# Designing a minibinder for sigma-70

The binder covered a mostly helical surface of RNA polymerase subunit sigma-70 from Bacteroidaceae, where hydrophobic side chains lay beside a polar stretch bearing several acidic residues. All structures and binding effects described here were predicted by computer, not measured in experiments.

Target sequence: MENMLALSNQSISDAYTQYARSIFLYIYYKVEDEELTHDLVQDTFLRLISYRGKICFHTVKHLLFIIARNLVNDYLRRYYKAQEAASFLYENADSKVCETEPSLYAEELLACEQKAVAQLPAQRRKVYELTRFEENSASDIAVMLNLSQRTVENHLRMGREEVRKYIRQCI

Starting binder, 63 residues: MSQKVFNIMIATADAIQAGEDLRPMIRRFEREIEAAKRSDSPYSPEDLRILKVALRLARRRVA

Here is the predicted structure of the unmutated complex.
Amino acid sequence: MENMLALSNQSISDAYTQYARSIFLYIYYKVEDEELTHDLVQDTFLRLISYRGKICFHTVKHLLFIIARNLVNDYLRRYYKAQEAASFLYENADSKVCETEPSLYAEELLACEQKAVAQLPAQRRKVYELTRFEENSASDIAVMLNLSQRTVENHLRMGREEVRKYIRQCI
Amino acid sequence: MSQKVFNIMIATADAIQAGEDLRPMIRRFEREIEAAKRSDSPYSPEDLRILKVALRLARRRVA
């Protein structure tokens, strides 16, 4: 594989399509806050855009996970700064970029998510799949499955929680 | 992610890299999010989430 990275707007769009979900799962496992995770995912891709024209010895996938890791570590460092003992531990941690680790986690995290989804009760699994993989709204799913919208939203909430628990164990 | 929202991400990143004042972009995001509250919003749930995150990130940089 080519060691030099040449990013275009199209290759960044392709990377978002291919890796945004994996980046989400990677960050979510570490911070356990959905809103913060969405913020960090988007900041990861904004930082990727800033690498246009820079020489890098990583694939786009590896670069994305390096950026995500650094953003998560920066957030965790600031969060623990109000707890001086934890801040000391993070300031002395090895912050050198690990060039191979993030790519292995992306594929494993996606596989772990698929296994977790397969373990959901049948109706909850169907609701989760229609939302996550087919991008249907809760109201659309309610019509498709002949359920109330509130019932669909409850299935989504519980399904997301159960999937998150399984992913945490895979990491 | 729609092409329109992707172009907004690119423009946001370009403005940040250039050190530009982000307040015009914040006003644009606020208008688009407010317009999306109307009953026939053109944005998917994912697109709207991306816009809201973009607004939050831009506000953080200005503050």
């Amino acid at each position: 594989m080519e060691n030099m990275l040449a990013l275009s707007n199209q290759s960044i769009s392709d990377a978002y399509t291919q890796y945004a979900r994996s980046i989400f799962l990677y960050i979510y496992y570490k911070v356990e806050d959905e809103e913060l995770t969405h913020d960090l995912v988007q900041d990861t891709f904004l930082r990727l855009i800033s690498y246009r024209g820079k020489i890098c010895f990583h694939t786009v996938k590896h670069l994305l996970f390096i950026i995500a890791r650094n953003l998560v570590n920066d957030y965790l460092r600031r969060y623990y700064k109000a707890q001086e003992a934890a801040s000391f531990l993070y300031e002395n941690a090895d912050s050198k970029v690990c060039e191979t680790e993030p790519s292995l986690y992306a594929e494993e995290l996606l596989a772990c998510e698929q296994k977790a989804v397969a373990q959901l009760p049948a109706q909850r699994r169907k609701v989760y799949e229609l939302t996550r993989f087919e991008e249907n709204s809760a109201s659309d799913i309610a019509v498709m499955l002949n359920l109330s919208q509130r019932t669909v939203e409850n299935h989504l909430r519980m399904g997301r929680e159960e999937v998150r628990k399984y992913i945490r164990q895979c990491i | 992610m729609s092409q329109k929202v992707f172009n907004i991400m690119i423009a946001t990143a370009d403005a940040i890299q250039a050190g530009e004042d982000l307040r015009p972009m914040i006003r644009r995001f606020e208008r688009e999010i407010e317009a999306a509250k109307r009953s026939d919003s053109p944005y998917s749930p994912e697109d709207l989430r991306i816009l809201k995150v973009a607004l939050r990130l831009a506000r953080r940089r200005v503050a």

The binder's first helix lay against target Asn9, Ile12, Ser13 and Ile49, and its third ran along target His38, Asp39, Gln42 and Asp43. Each trial edited the incumbent, the best design up to that point.

1. Phe6Tyr/Arg60Lys changed a first-helix ring that rested on target Asn9, Ile12 and Ser13, and a third-helix arginine with no lasting target contact. Predicted affinity decreased, and the starting design remained the incumbent. The variant could not be placed reliably on the target, so contacts offered no explanation, and neither edit could be singled out.

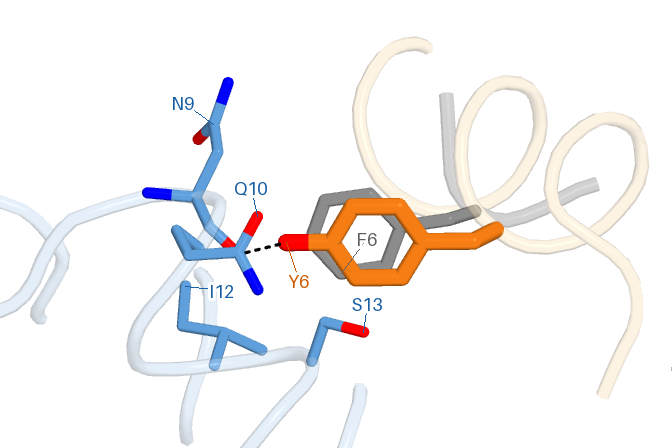
Phe6Tyr near target Asn9, Ile12 and Ser13, with the old side chain gray, the new one orange and target residues blue. Here and below, any dashes link polar atoms that lie close in one sampled model; the text follows the consensus of the predictions, so the two can differ.

2. Ala54Phe enlarged a third-helix residue that only grazed target Gln42. The edit was predicted to strengthen binding and was kept. The ring also just brushed Gln42, while binder Met9 gained contact with target Ile49 and binder Ile50 lost its backbone hydrogen bond to Gln42. The benefit may have come indirectly, through how the helices settled.

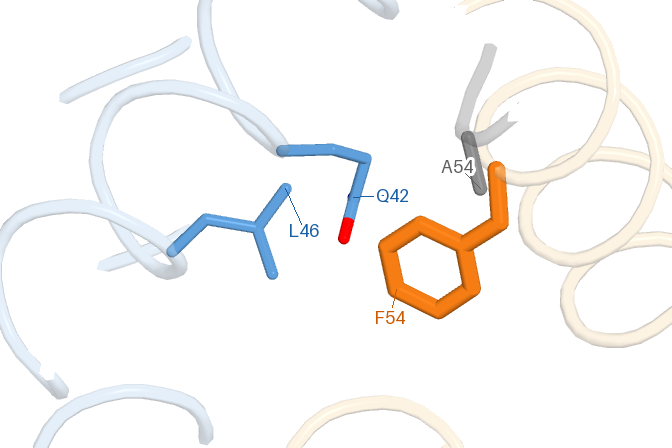
Ala54Phe beside target Gln42 and Leu46.

3. Val53Ser replaced a branched third-helix side chain lying against target Asp39 and Gln42. Predicted binding was greatly improved, and this became the incumbent. Serine kept both contacts and added a hydrogen bond to Asp39. Binder Ala13 also met target Leu46, and binder Leu57 settled against target Gln42 and Asp43. A small hydroxyl-bearing residue probably suited this polar spot better than valine's methyl groups did.

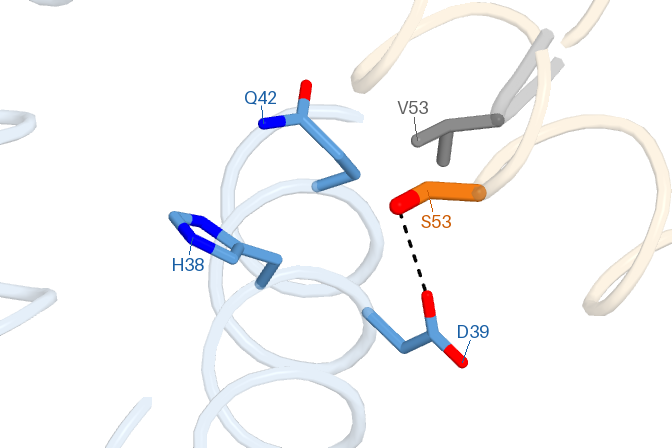
Val53Ser with target His38, Asp39 and Gln42.

4. Ile10His/Ser53Leu altered that serine along with a first-helix isoleucine touching target Asn9 and Ile49. The pair scored far below the incumbent and was dropped. No dependable bound arrangement emerged. Leucine cannot make serine's side-chain hydrogen bond, and histidine is more polar than isoleucine, so either edit could have contributed.

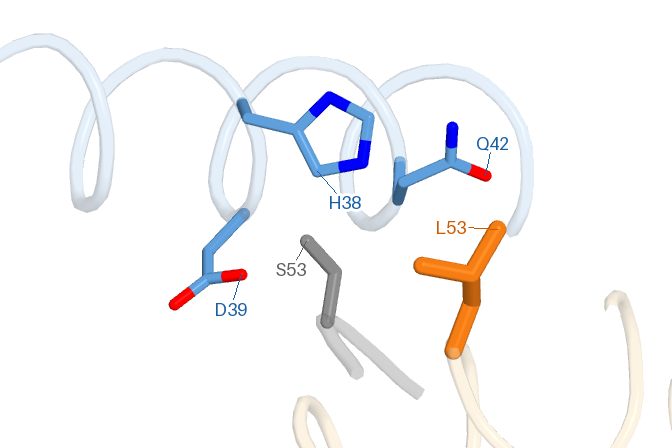
Ser53Leu near target His38, Asp39 and Gln42.

5. Phe6Arg put a charged side chain where the ring met target Asn9, Ile12 and Ser13. It was predicted to weaken binding sharply, so phenylalanine stayed. Of those partners, arginine retained only Ser13, and binder Ala13 lost contact with target Leu46. A flexible, charged chain was probably a poor substitute for a flat hydrophobic face.

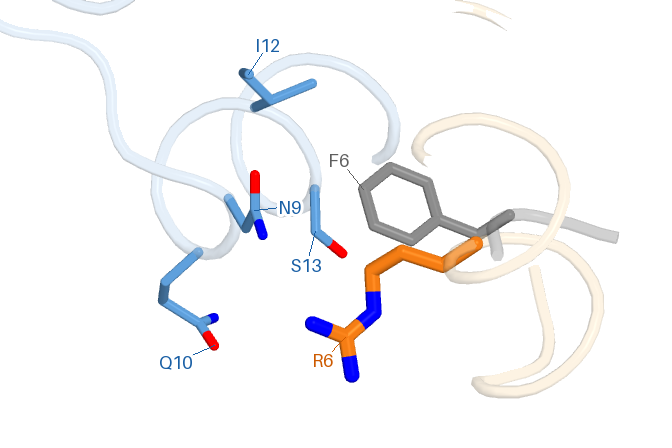
Phe6Arg beside target Asn9, Ile12 and Ser13.

6. Arg49Glu/Leu57Arg changed the third helix, where binder Arg49 hydrogen-bonded to target His38 and binder Leu57 lay against target Gln42 and Asp43. Predicted affinity decreased steeply, and neither edit was kept. The new arginine formed a salt bridge with Asp43 but lost Gln42, and the glutamate found no steady partner. Lost packing, or an extra negative charge near an acidic surface, may have outweighed the bridge.

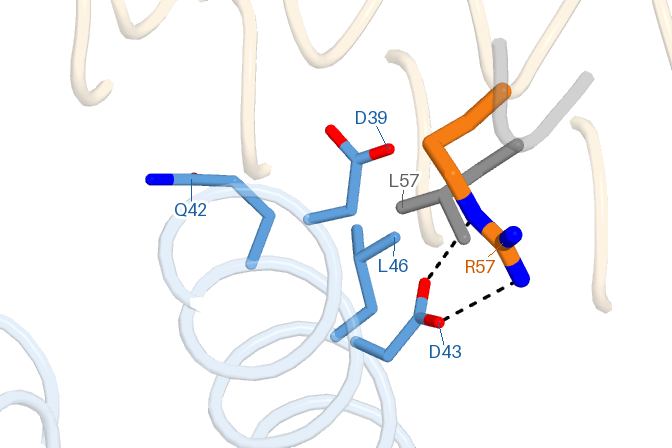
Leu57Arg among target Asp39, Gln42, Asp43 and Leu46.

7. Ser44Ala removed a hydroxyl from a binder loop residue with no consistent target contact. Predicted binding was essentially unchanged, and the incumbent stood. Alanine likewise stayed clear of the target, which probably explained the tolerance. A salt bridge appeared between binder Arg49 and target Glu135 without evident benefit.

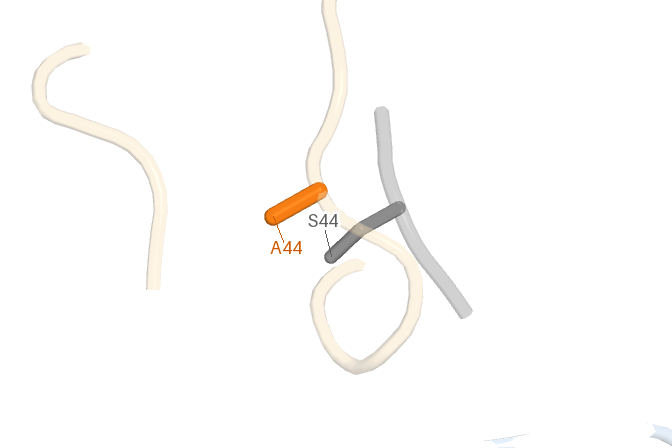
Ser44Ala, with the old binder overlaid on the new pose and no target residue near enough to draw.

8. Ile10Ser shortened the first-helix side chain that contacted target Asn9 and Ile49. This was predicted to be very harmful and was discarded. Serine hydrogen-bonded to target Arg52 but gave up both original contacts, suggesting that hydrophobic bulk mattered more here than an added polar bond.

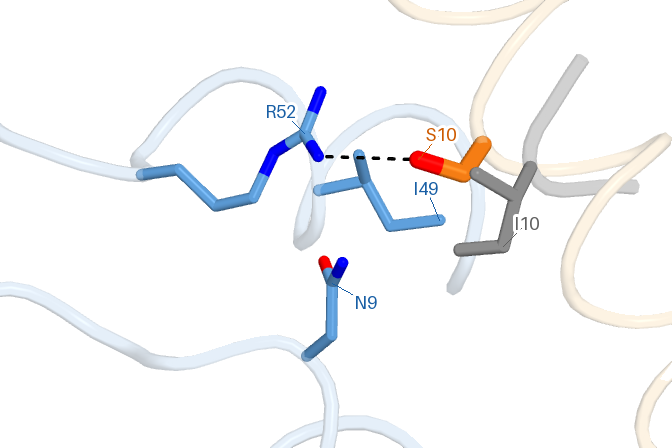
Ile10Ser with target Asn9, Ile49 and Arg52.

9. Met1Ile swapped the binder's first residue, which leaned on target Tyr16. The variant scored below the incumbent, so methionine remained. Isoleucine still touched Tyr16, leaving the loss unexplained by contacts alone. Perhaps the flexible, unbranched methionine fitted the ring better.

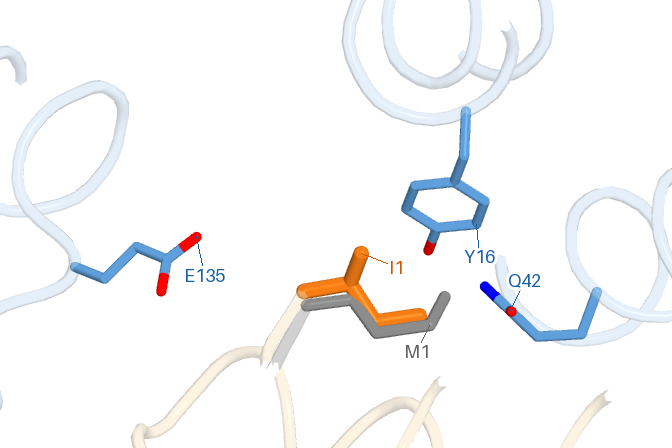
Met1Ile near target Tyr16, Gln42 and Glu135.

10. Thr12Phe/Arg49Leu replaced a first-helix threonine touching target Leu46 and the third-helix arginine hydrogen-bonded to target His38. Predicted affinity increased, and both edits were carried forward. Phenylalanine kept the Leu46 contact, although binder Ala13 and Phe54 lost theirs, and the new leucine only skimmed His38. The ring may have covered Leu46 better than threonine had, but neither edit was tested alone.

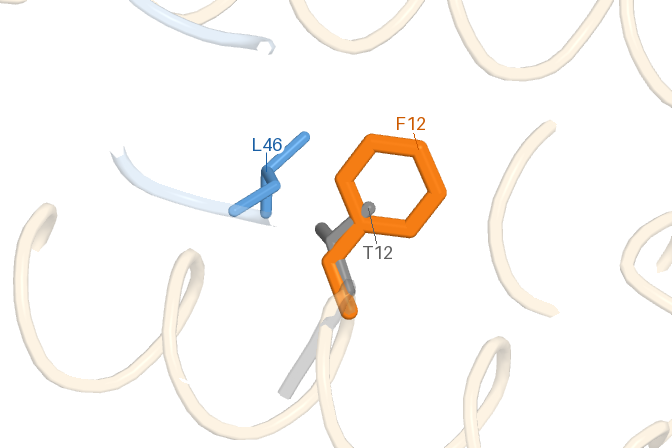
Thr12Phe beside target Leu46.

11. Glu46Arg reversed a third-helix charge that sat near the similarly negative target Glu135. Predicted binding was reduced, and the edit was set aside. Arginine lay against target Glu134, with a hydrogen bond between their backbones. Binder Leu49 also reached Glu134, and binder Pro45 met target Asn136. These added contacts and the removal of an apparent repulsion did not account for the result.

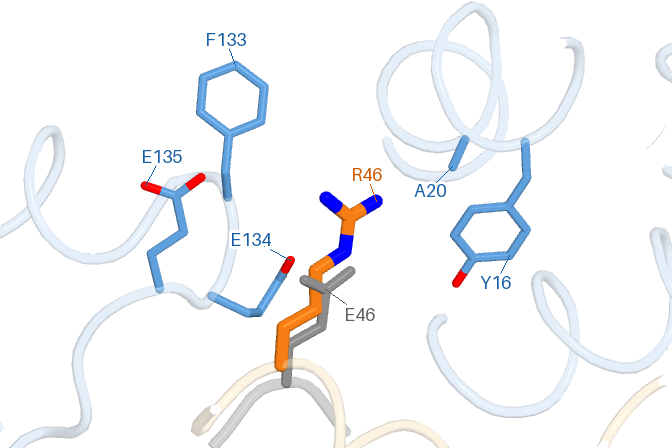
Glu46Arg with target Tyr16, Glu134 and Glu135.

12. Ser53Glu put a longer, acidic side chain in place of the serine that hydrogen-bonded to target Asp39 and touched Gln42. It scored far below the incumbent, and serine stayed. The binder shifted, leaving the glutamate in only faint contact with target His38. Binder Ile10 parted from target Asn9, and binder Phe12 from target Leu46, though other contacts formed. Crowding and repulsion from Asp39 were plausible causes.

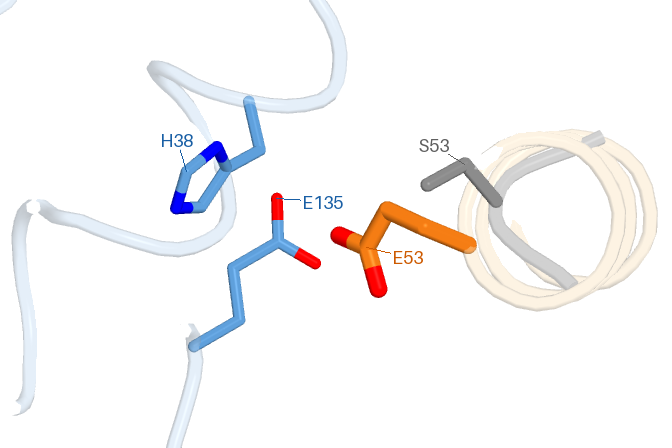
Ser53Glu near target His38 and Glu135, with the old binder overlaid on the new pose.

13. Ala13Tyr introduced a large ring at a first-helix position touching target Ile49. The edit was predicted to weaken binding and was not retained. Tyrosine reached target Leu46, Ile49 and Ser50, but binder Met9 traded target Tyr16 and Phe45 for Leu46, and binder Arg61 lost its salt bridge to target Asp43. The extra bulk seemed to disturb the fit elsewhere.

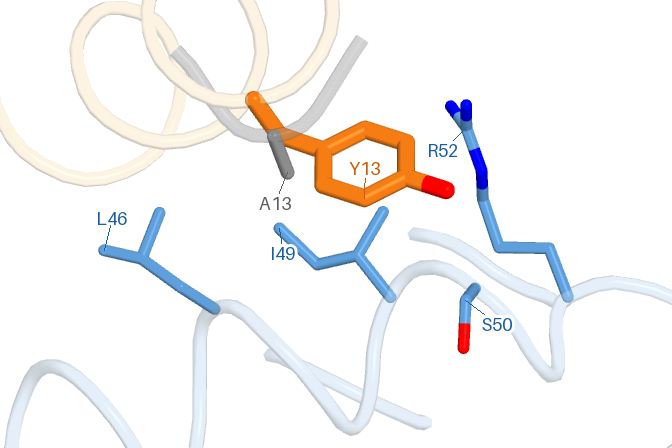
Ala13Tyr among target Leu46, Ile49, Ser50 and Arg52.

14. Pro45Thr replaced a third-helix proline in marginal contact with target Glu135. The change was predicted to be harmless but no real help, leaving the incumbent in place. Threonine made no persistent target contact, consistent with a position that contributed little to the interface.

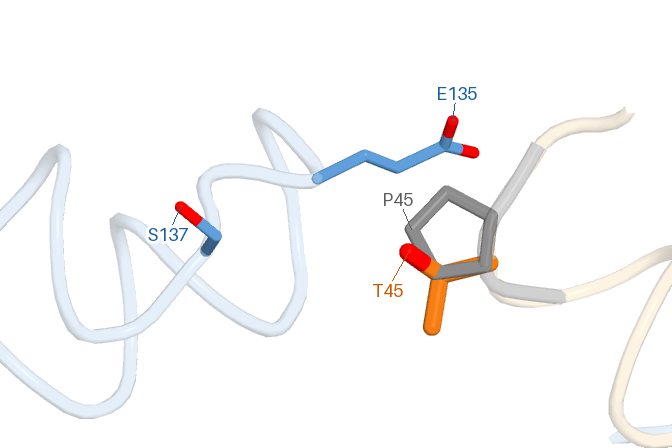
Pro45Thr near target Glu135 and Ser137.

15. Glu46His exchanged the binder glutamate near target Glu135 for a mostly neutral ring. Predicted affinity stayed about level, and glutamate was retained. Histidine hydrogen-bonded to target Tyr16 and rested against Glu135. Together with the arginine variant, this suggested that the neighboring negative charges cost little.

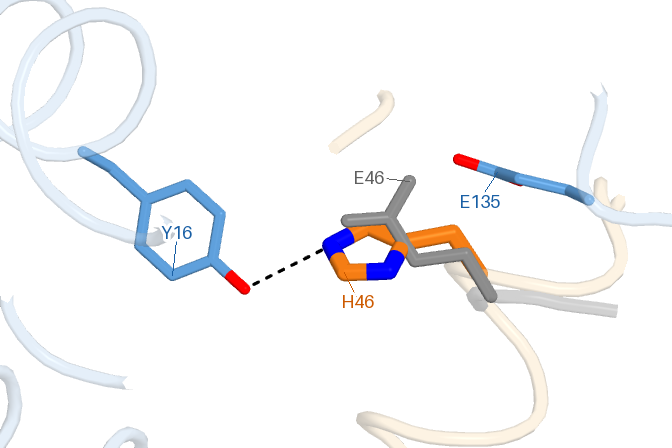
Glu46His beside target Tyr16 and Glu135.

16. Ile50Leu/Phe54Asp changed two third-helix residues that both lay against target Gln42. Predicted binding was reduced, and the pair was rejected. Leucine kept that contact and aspartate hydrogen-bonded to Gln42. Binder Ser53 gained hydrogen bonds to the target backbone, but binder Met9 lost target Tyr16 and Phe45. Replacing the ring with a charge may have been costly, though its effect could not be separated from the leucine's.

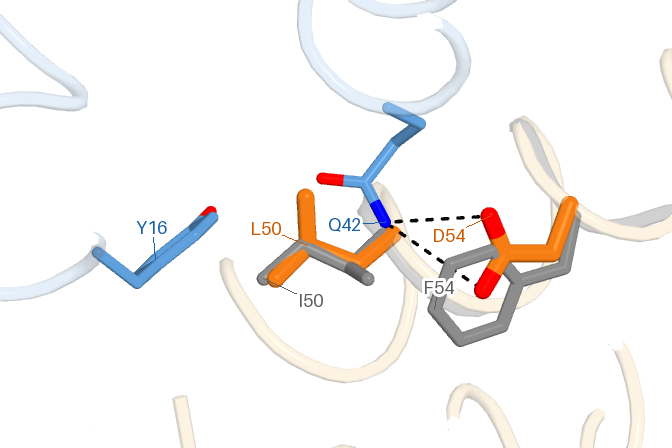
Ile50Leu/Phe54Asp with target Tyr16 and Gln42.

The best design overall was the incumbent from trial 10, carrying Thr12Phe/Arg49Leu/Val53Ser/Ala54Phe. It scored far above the start, and its interface was predicted with confidence.

Final sequence: MSQKVFNIMIAFADAIQAGEDLRPMIRRFEREIEAAKRSDSPYSPEDLLILKSFLRLARRRVA

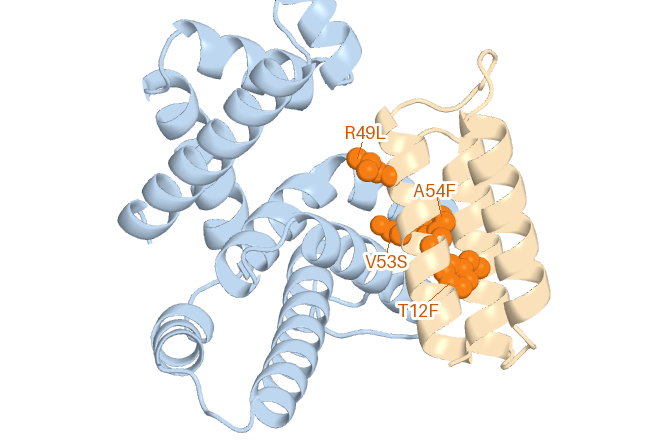
The final complex, with the target pale blue, the binder pale orange and side chains that differ from the start as orange spheres.

On the binder's first helix, the predictions favored hydrophobic side chains: Phe6 against target Asn9, Ile12 and Ser13, Ile10 against target Asn9 and Ile49, and a small Ala13 alongside. Binder Met1 and Met9 covered target Tyr16, and binder Phe12, favored jointly with Leu49, covered target Leu46. On the third helix, they favored a small hydrogen-bonding Ser53 at target Asp39, with Phe54 joining Ile50 and Leu57 around target Gln42. Binder Arg56, Arg60 and Arg61 supplied salt bridges to the target's acidic stretch, though none was edited alone.

The predictions disfavored arginine at binder positions 6 and 46, isoleucine at 1, serine at 10, a bulky ring at 13 and a long acidic side chain at 53, while tolerating the edits at 44 and 45. A new hydrogen bond or salt bridge generally did not make up for lost hydrophobic packing.